A tryptophan sits one helical turn from a second tryptophan on the flagellar protein FliJ from Bacillaceae, in a patch that mixes nonpolar side chains with charged ones. That patch is the target for an 85-residue minibinder. Every structure and every change in binding described here is a computer model's prediction, not an experimental observation.

The target sequence is: MSFQFRYEKILTMKEKEKDSAFHEMNVFKQMKETAEHQLLELIQKKDHYIRDSQNMMRNSLRVTDIQEREKYIDFLNRQIERVKKKVSELTRELTIKNNVLLTKNQEEKIWSSWREKSLEEYTVKTNREEQNRLDEMAVLRYFYHKN

The starting binder is: PSAAARVIEELSRMNPADAARRLRRFIIDRFRELRRAGVSSDDAARQVGEEISKAYAEFKVRNPASKLSKDLILRVFKETLGELT

Predicted starting complex, target first:
Amino acid sequence: MSFQFRYEKILTMKEKEKDSAFHEMNVFKQMKETAEHQLLELIQKKDHYIRDSQNMMRNSLRVTDIQEREKYIDFLNRQIERVKKKVSELTRELTIKNNVLLTKNQEEKIWSSWREKSLEEYTVKTNREEQNRLDEMAVLRYFYHKN
Amino acid sequence: PSAAARVIEELSRMNPADAARRLRRFIIDRFRELRRAGVSSDDAARQVGEEISKAYAEFKVRNPASKLSKDLILRVFKETLGELT
């Protein structure tokens, strides 16, 4: 006799769902981290450009140089806002993915706990049946030797 | 919210004995409803189990400090679904 859990297929499915939710959460976590690095790089690039171009402006500048400076700063600000929105969107998605993972984990725990309890009951029953068999054999052996 | 989710919310406000009786009633009623709709005995049991486990999991994530225990849910599952199948 071997142990068979009636709902093994469901448990396997819930394990797979949990693993899939974990992988998806990690994908979005990596995407967020990448976007955060991009945002930091853009902010640093903007700060460097402002300091360097201010030093050049004190030396003598043409109207076209002022216009080019303003255009580039505007470009960097637009890129910073674009990446800030991306980070915000990924943060919301990551929260959703994390909640899905927590739910799938709790579901899997219910089914795996059921399997554990079923195995405990099977083990107790099997040990009791084996002890009864051994006791019966000892009684038969006694009577056999008595005769 | 699902019928199972509403029941889990109710159970969270009950003592363990009342919660067990309420959950048992829901399992029996839902199982019989599925059977009347033509769902096999095995599939009905699986579906009821999935509905309740999903509802409890979602509730527990929202309410981690709740006293409604997984062990109570599991005990009633085992006793009630075992009798029905």
């Amino acid at each position: 006799m071997s142990f068979q859990f009636r709902y093994e297929k469901i448990l396997t499915m819930k394990e797979k769902e949990k693993d899939s939710a974990f992988h998806e959460m990690n994908v979005f976590k990596q995407m967020k981290e990448t976007a955060e690095h991009q945002l930091l790089e853009l902010i640093q690039k903007k700060d460097h450009y402002i300091r360097d171009s201010q030093n050049m402006m004190r030396n003598s500048l043409r109207v076209t140089d002022i216009q080019e400076r303003e255009k580039y700063i505007d470009f960097l600000n637009r890129q910073i806002e674009r990446v800030k929105k991306k980070v915000s969107e990924l943060t919301r998605e990551l929260t959703i993915k994390n909640n899905v993972l927590l739910t799938k984990n709790q579901e899997e725990k219910i089914w795996s706990s059921w399997r554990e309890k079923s195995l405990e009951e099977y083990t107790v029953k099997t040990n009791r049946e084996e002890q009864n068999r051994l006791d019966e054999m000892a009684v038969l052996r006694y009577f056999y030797h008595k005769n | 919210p699902s019928a199972a989710a509403r029941v889990i919310e109710e159970l969270s406000r009950m003592n363990p004995a009342d919660a067990a009786r309420r959950l048992r009633r829901f399992i029996i009623d839902r199982f019989r409803e599925l059977r009347r709709a033509g769902v096999s005995s095995d599939d009905a049991a699986r579906q009821v189990g999935e509905e309740i486990s999903k509802a409890y999991a979602e509730f527990k994530v929202r309410n981690p400090a709740s006293k409604l225990s997984k062990d109570l849910i599991l005990r009633v599952f085992k006793e009630t679904l075992g009798e029905l199948t």

The binder lays its third and fourth helices against FliJ's two tryptophans, W111 and W114, and their neighbors. Each mutant is built on the incumbent, the best design so far, and compared with it. Mutations are always in the binder, and target residues are identified as such.

What does E58R + D71L do? E58 on helix 3 only grazes the target's T103, and D71 on helix 4 just brushes the target's K117. The mutant scores below the starting design, which stays. The model cannot place it reliably on FliJ, and such light original contacts do not explain the loss or show which mutation causes it.

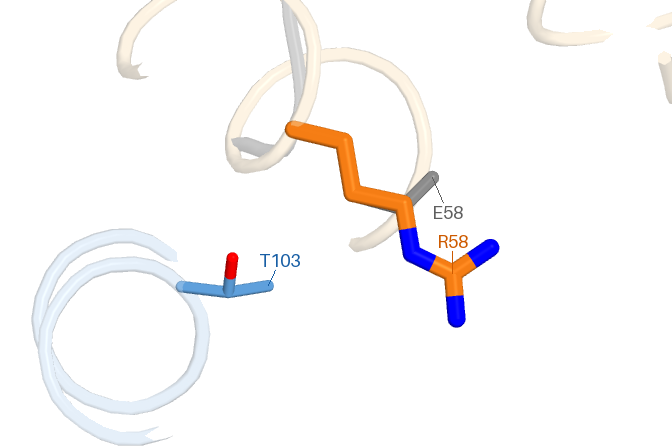
E58R near target T103, with the mutant laid onto the earlier design's pose, the old side chain in gray, the new one in orange and the target in blue. The close-ups each come from a single predicted structure, whose polar contacts are dashed; a bond that most other predictions lack is treated as absent in the text.

How does the charge reversal R46E fare? The arginine, on helix 3, rests against FliJ's Y7 and I10. This mutant is predicted to bind far more tightly and becomes the incumbent. Glutamate touches the same residues, so the likely cause is electrostatic: the target's R6 and K14 make this stretch a poor neighborhood for another positive charge.

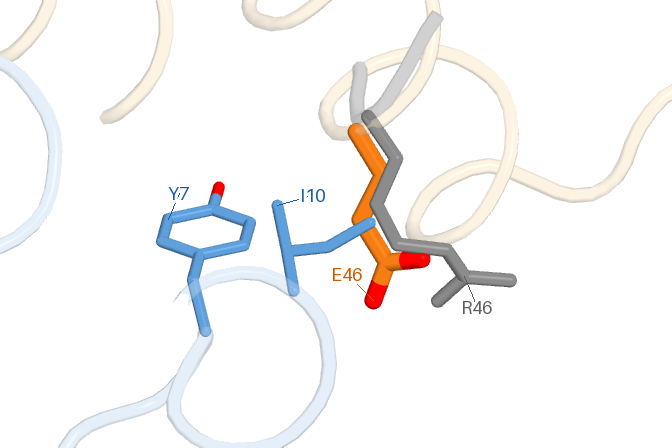
R46E beside target Y7 and I10.

What about E50Y, one turn along? E50 lies against the target's K14 and forms a salt bridge with it, but also sits near the like charge of the target's E107. The mutant scores far below the incumbent and is dropped. No dependable pose emerges, perhaps because the salt bridge is gone and a rigid aromatic ring does not fit in its place.

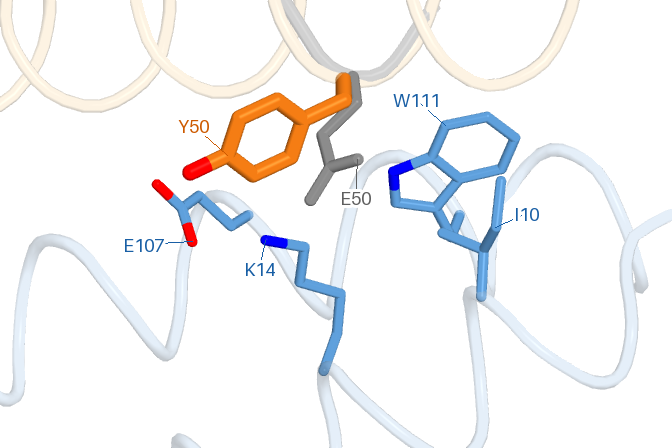
E50Y among target I10, K14, E107 and W111.

Does L74V change anything? The leucine, on helix 4, nestles against FliJ's I110, S113 and W114. The mutant scores above the incumbent, so L74V is carried forward with R46E. Valine keeps those partners, while the binder's K60, F77 and L81 gain contacts with the target's Q106, I110 and W114, respectively. A side chain that branches close to the backbone may let the helices settle more snugly.

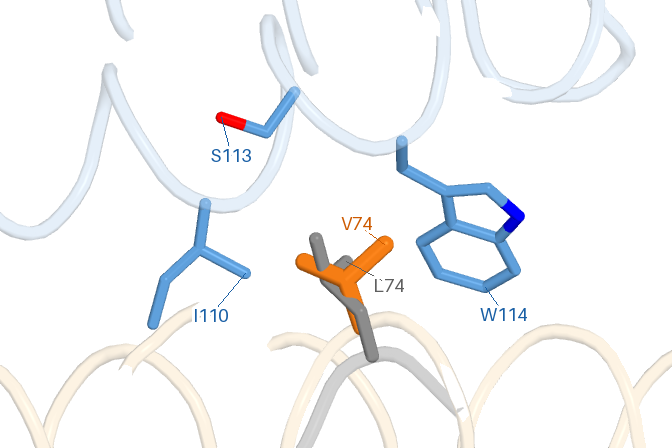
L74V against target I110, S113 and W114.

What comes of V61L + F77L? V61 on helix 3 touches the target's L102 and T103, and F77 on helix 4 meets the target's I110 and W114. The mutant scores about level with the incumbent, which stays. L61 now touches FliJ's N99 and L102, L77 keeps only FliJ's W114, and the binder's D42 loses a salt bridge to the target's R6. Both mutated positions seem to tolerate another hydrophobic shape, though opposing effects could be cancelling.

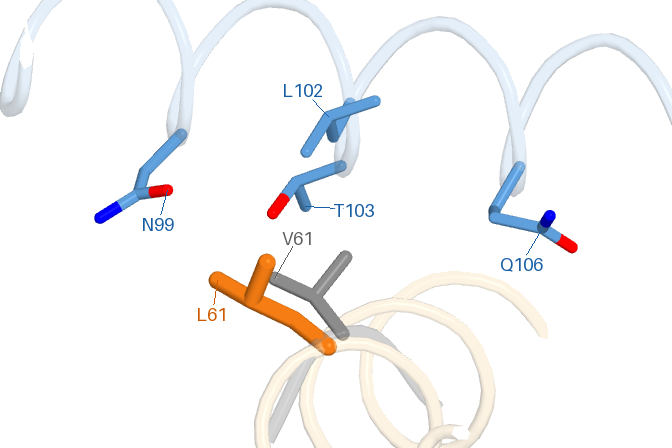
V61L with target N99, L102, T103 and Q106.

How does removing a methyl group with A57G play out? A57 on helix 3 is tucked against the target's T103, Q106 and E107. Predicted binding is essentially unchanged, and alanine is retained. Glycine hardly reaches those residues, but new contacts elsewhere, including the binder's S53 against FliJ's W111, may compensate.

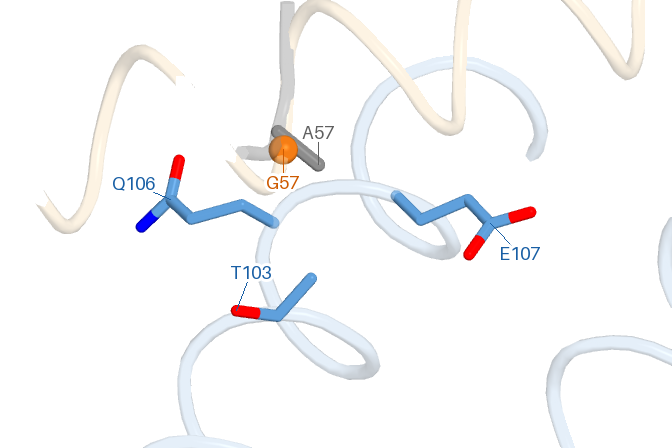
A57G facing target T103, Q106 and E107.

What happens with E50A? In the incumbent, E50 leans on the target's K14 and W111 and is salt-bridged to that lysine. The mutant is predicted to bind more weakly and is set aside. Alanine only skims FliJ's E107 and W111, and the binder's S53 loses its hydrogen bond to that tryptophan. A methyl group probably offers too little packing to replace the salt bridge.

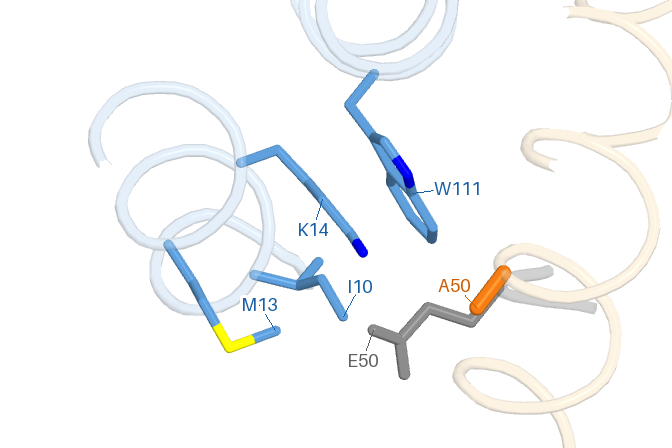
E50A with target I10, M13, K14 and W111.

And E50L + F77M? This replaces the same salt-bridging glutamate, along with the phenylalanine that lies on the target's I110 and W114. The mutant scores above the incumbent, and both mutations are carried forward. L50 packs against FliJ's I10 and W111, M77 touches FliJ's W114, and the binder's S53 adds packing on the target's W111. Leucine plausibly fills a nonpolar space too large for alanine and too tight for tyrosine, but neither mutation is tested alone, so the credit belongs to the pair.

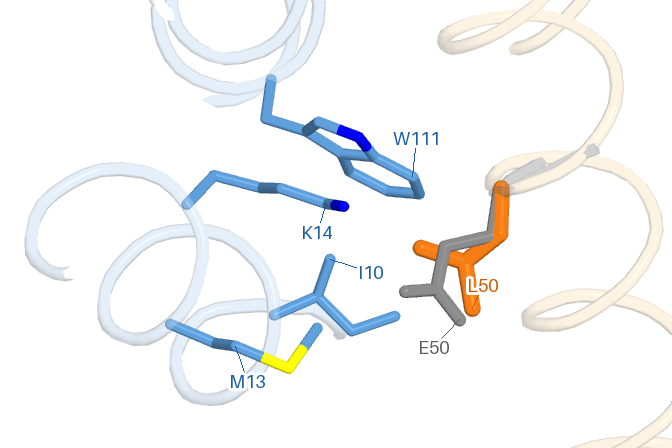
E50L with target I10, M13, K14 and W111.

What does K78Y bring? The lysine, on helix 4, runs along the target's W114, K117 and S118 and makes a salt bridge with the target's E121. The mutant scores about the same as the incumbent and is not adopted. Tyrosine packs against all of these residues, so ring contact may be making up for the lost charge pair.

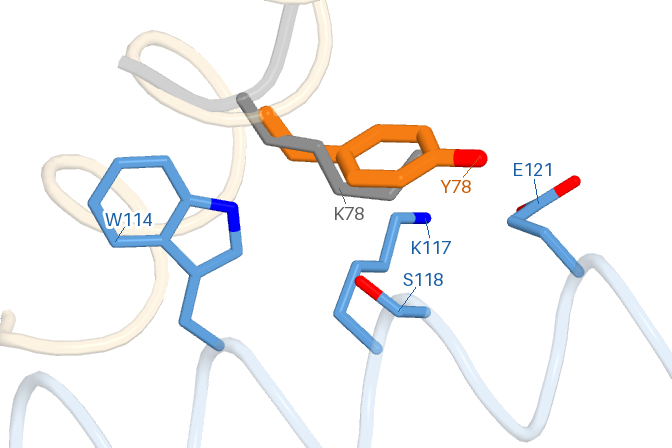
K78Y alongside target W114, K117, S118 and E121.

How does G49M compare? G49 on helix 3 has only a glancing contact with FliJ's W111. The mutant scores below the incumbent, so glycine stays. Methionine reaches the target's Y7, W111 and W114, but the binder's L50, S53 and I73 lose packing on the target's I10, W111 and I110, respectively. The added side chain seems to act as a wedge, making its own contacts at its neighbors' expense.

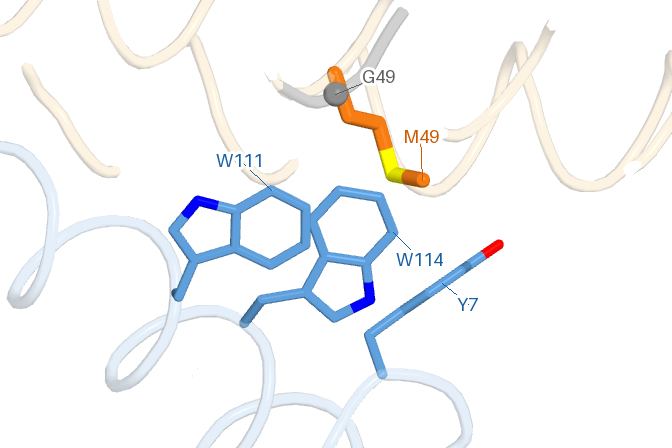
G49M among target Y7, W111 and W114.

Does K70R make a difference? K70 on helix 4 lies against the target's K109 and I110. Predicted binding holds steady, and the incumbent remains. Arginine keeps both contacts and brings its charge close to that of FliJ's K109, a possible cost that may be offset by a new salt bridge from the binder's D71 to the target's K117.

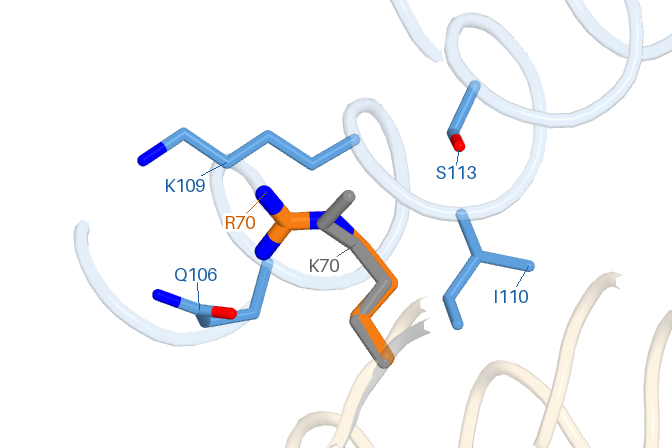
K70R near target Q106, K109, I110 and S113.

Where does G49S + A57L land? The glycine just brushes FliJ's W111, while the alanine fits against FliJ's T103, Q106 and E107. The mutant is predicted to bind far more weakly and is discarded. The model finds no convincing way to dock it. Both mutations enlarge small residues that face the target, so crowding is likely, though their shares cannot be separated.

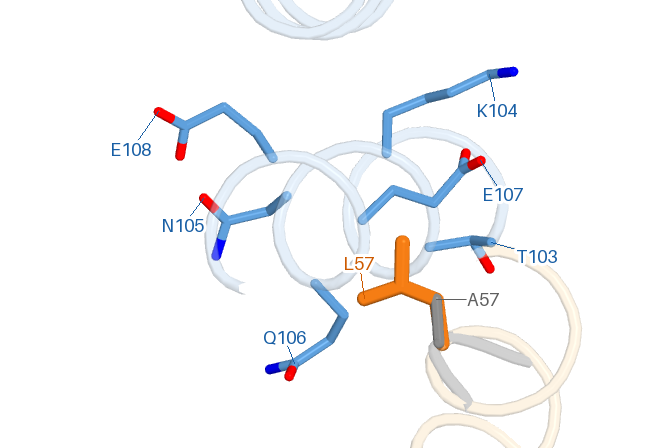
A57L beside target T103 through E108, with the mutant laid onto the earlier design's pose.

What follows from K70Q + K78R? K70 touches the target's K109 and I110, and K78 spans the target's W114, K117 and S118 while pairing with its E121. The mutant roughly ties with the incumbent, and both lysines stay. Q70 keeps its packing and adds a hydrogen bond to FliJ's Q106, while R78 preserves the salt bridge. Each replacement appears able to do much the same job as lysine.

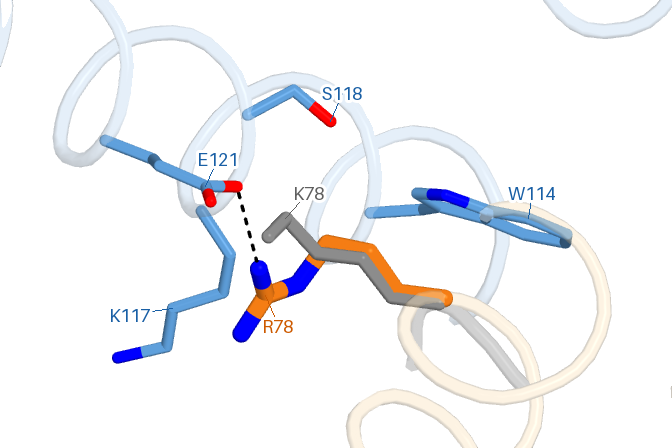
K78R alongside target W114, K117, S118 and E121.

What is the effect of E46P + K60R? On helix 3, E46 rests on the target's Y7 and I10, and K60 on the target's Q106. The mutant scores on a par with the incumbent and is not kept. Proline holds only FliJ's Y7, and arginine takes over the lysine's contact. This suggests that R46E helps mainly by removing arginine rather than by adding a negative charge, although K60R complicates the comparison.

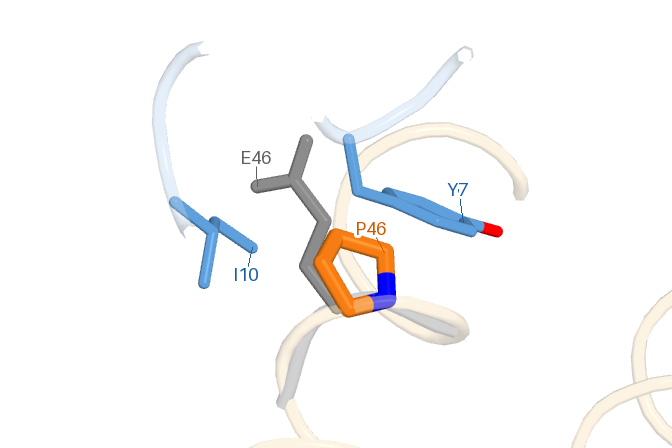
E46P beside target Y7 and I10.

How about A57N? The alanine's methyl group sits among FliJ's T103, Q106 and E107. The mutant scores far below the incumbent, which stands. No reliable complex is predicted. With glycine tolerated here and the leucine-bearing mutant also faring badly, the simplest reading is that there is little room for anything larger than alanine.

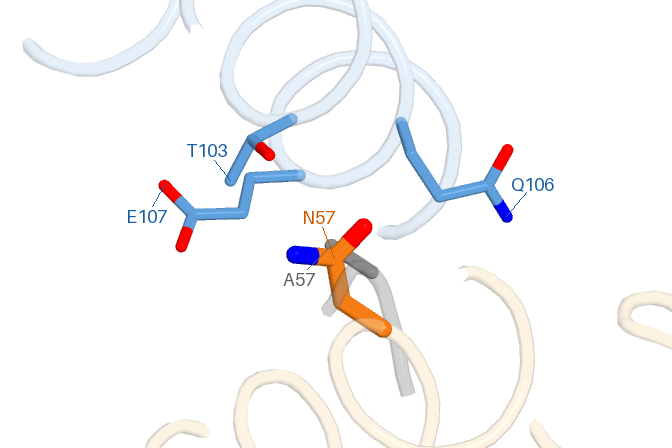
A57N facing target T103, Q106 and E107.

What does G49L + V61A yield? G49 scarcely meets the target's W111, and V61 lies on the target's L102 and T103. The mutant is predicted to bind more weakly and is dropped. A61 keeps the valine's partners, L49 presses on FliJ's Y7, W111 and W114, and the binder's I73 loses contact with FliJ's I110. The resemblance to G49M points to bulk at position 49, though V61A may contribute.

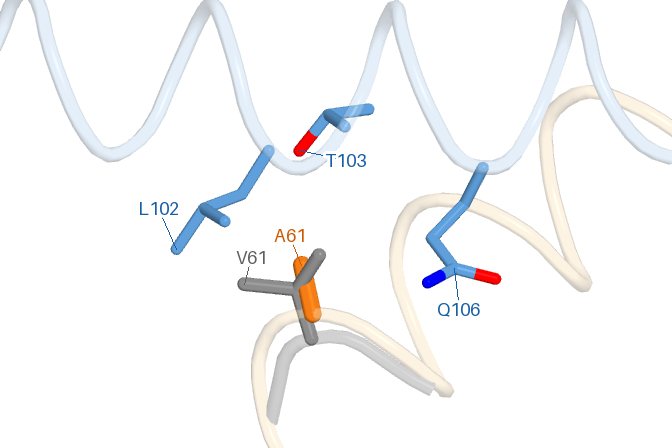
V61A with target L102, T103 and Q106.

Does V74I shift the balance? The valine contacts the target's I110, S113 and W114. Predicted binding is about the same, so valine stays. Isoleucine also reaches FliJ's K117, while other contacts come and go around it. Like valine and unlike leucine, it branches at the first side-chain carbon, which fits the idea that shape matters here.

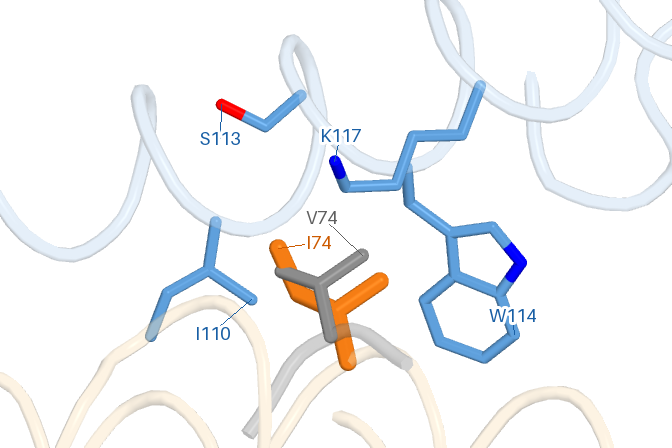
V74I against target I110, S113, W114 and K117.

What does E58H do? The glutamate makes only faint contact with FliJ's T103. The mutant scores about even with the incumbent and does not replace it. Histidine packs more fully against that threonine, but extra contact at the rim of the interface apparently adds little.

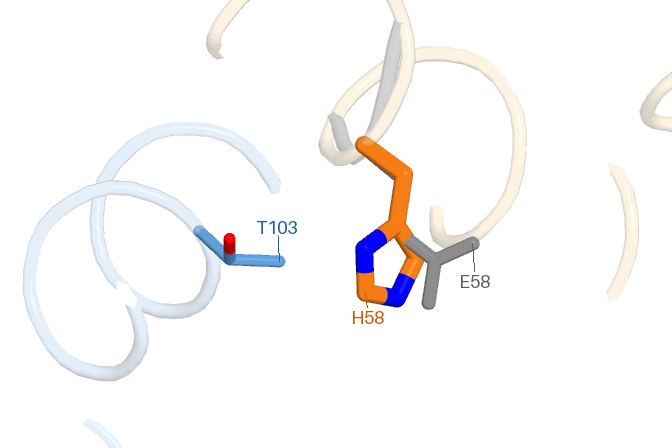
E58H near target T103.

The best design overall carries R46E + E50L + L74V + F77M. It is predicted to bind far more tightly than the starting binder, and the model is confident about its interface.

Its sequence is: PSAAARVIEELSRMNPADAARRLRRFIIDRFRELRRAGVSSDDAAEQVGLEISKAYAEFKVRNPASKLSKDLIVRVMKETLGELT

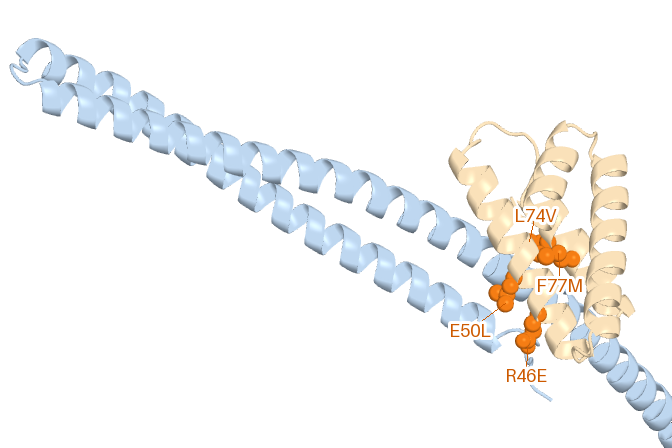
The whole final complex, with FliJ in pale blue, the binder in pale orange and the side chains that differ from the start as orange spheres.

The predictions favor a close, mostly nonpolar fit around the target's I10, I110, W111 and W114. On the binder's helix 3, that means a medium-sized aliphatic residue at 50 (leucine, favored together with methionine at 77), S53 hydrogen-bonding to FliJ's W111, Y56 on FliJ's I110, and a modest hydrophobic residue at 61. On helix 4, it means valine or isoleucine at 74, with I73, M77 and L81 completing the nonpolar face. The edges are more forgiving: binder positions 70 and 78 accept other large, polar side chains, and the binder's T85 adds a hydrogen bond to the target's R6.

The predictions also favor keeping binder position 49 as glycine and position 57 as alanine or glycine. The things to avoid are bulk at either of those sites, alanine or tyrosine at 50, and arginine at 46, where the binder faces a positively charged stretch of FliJ.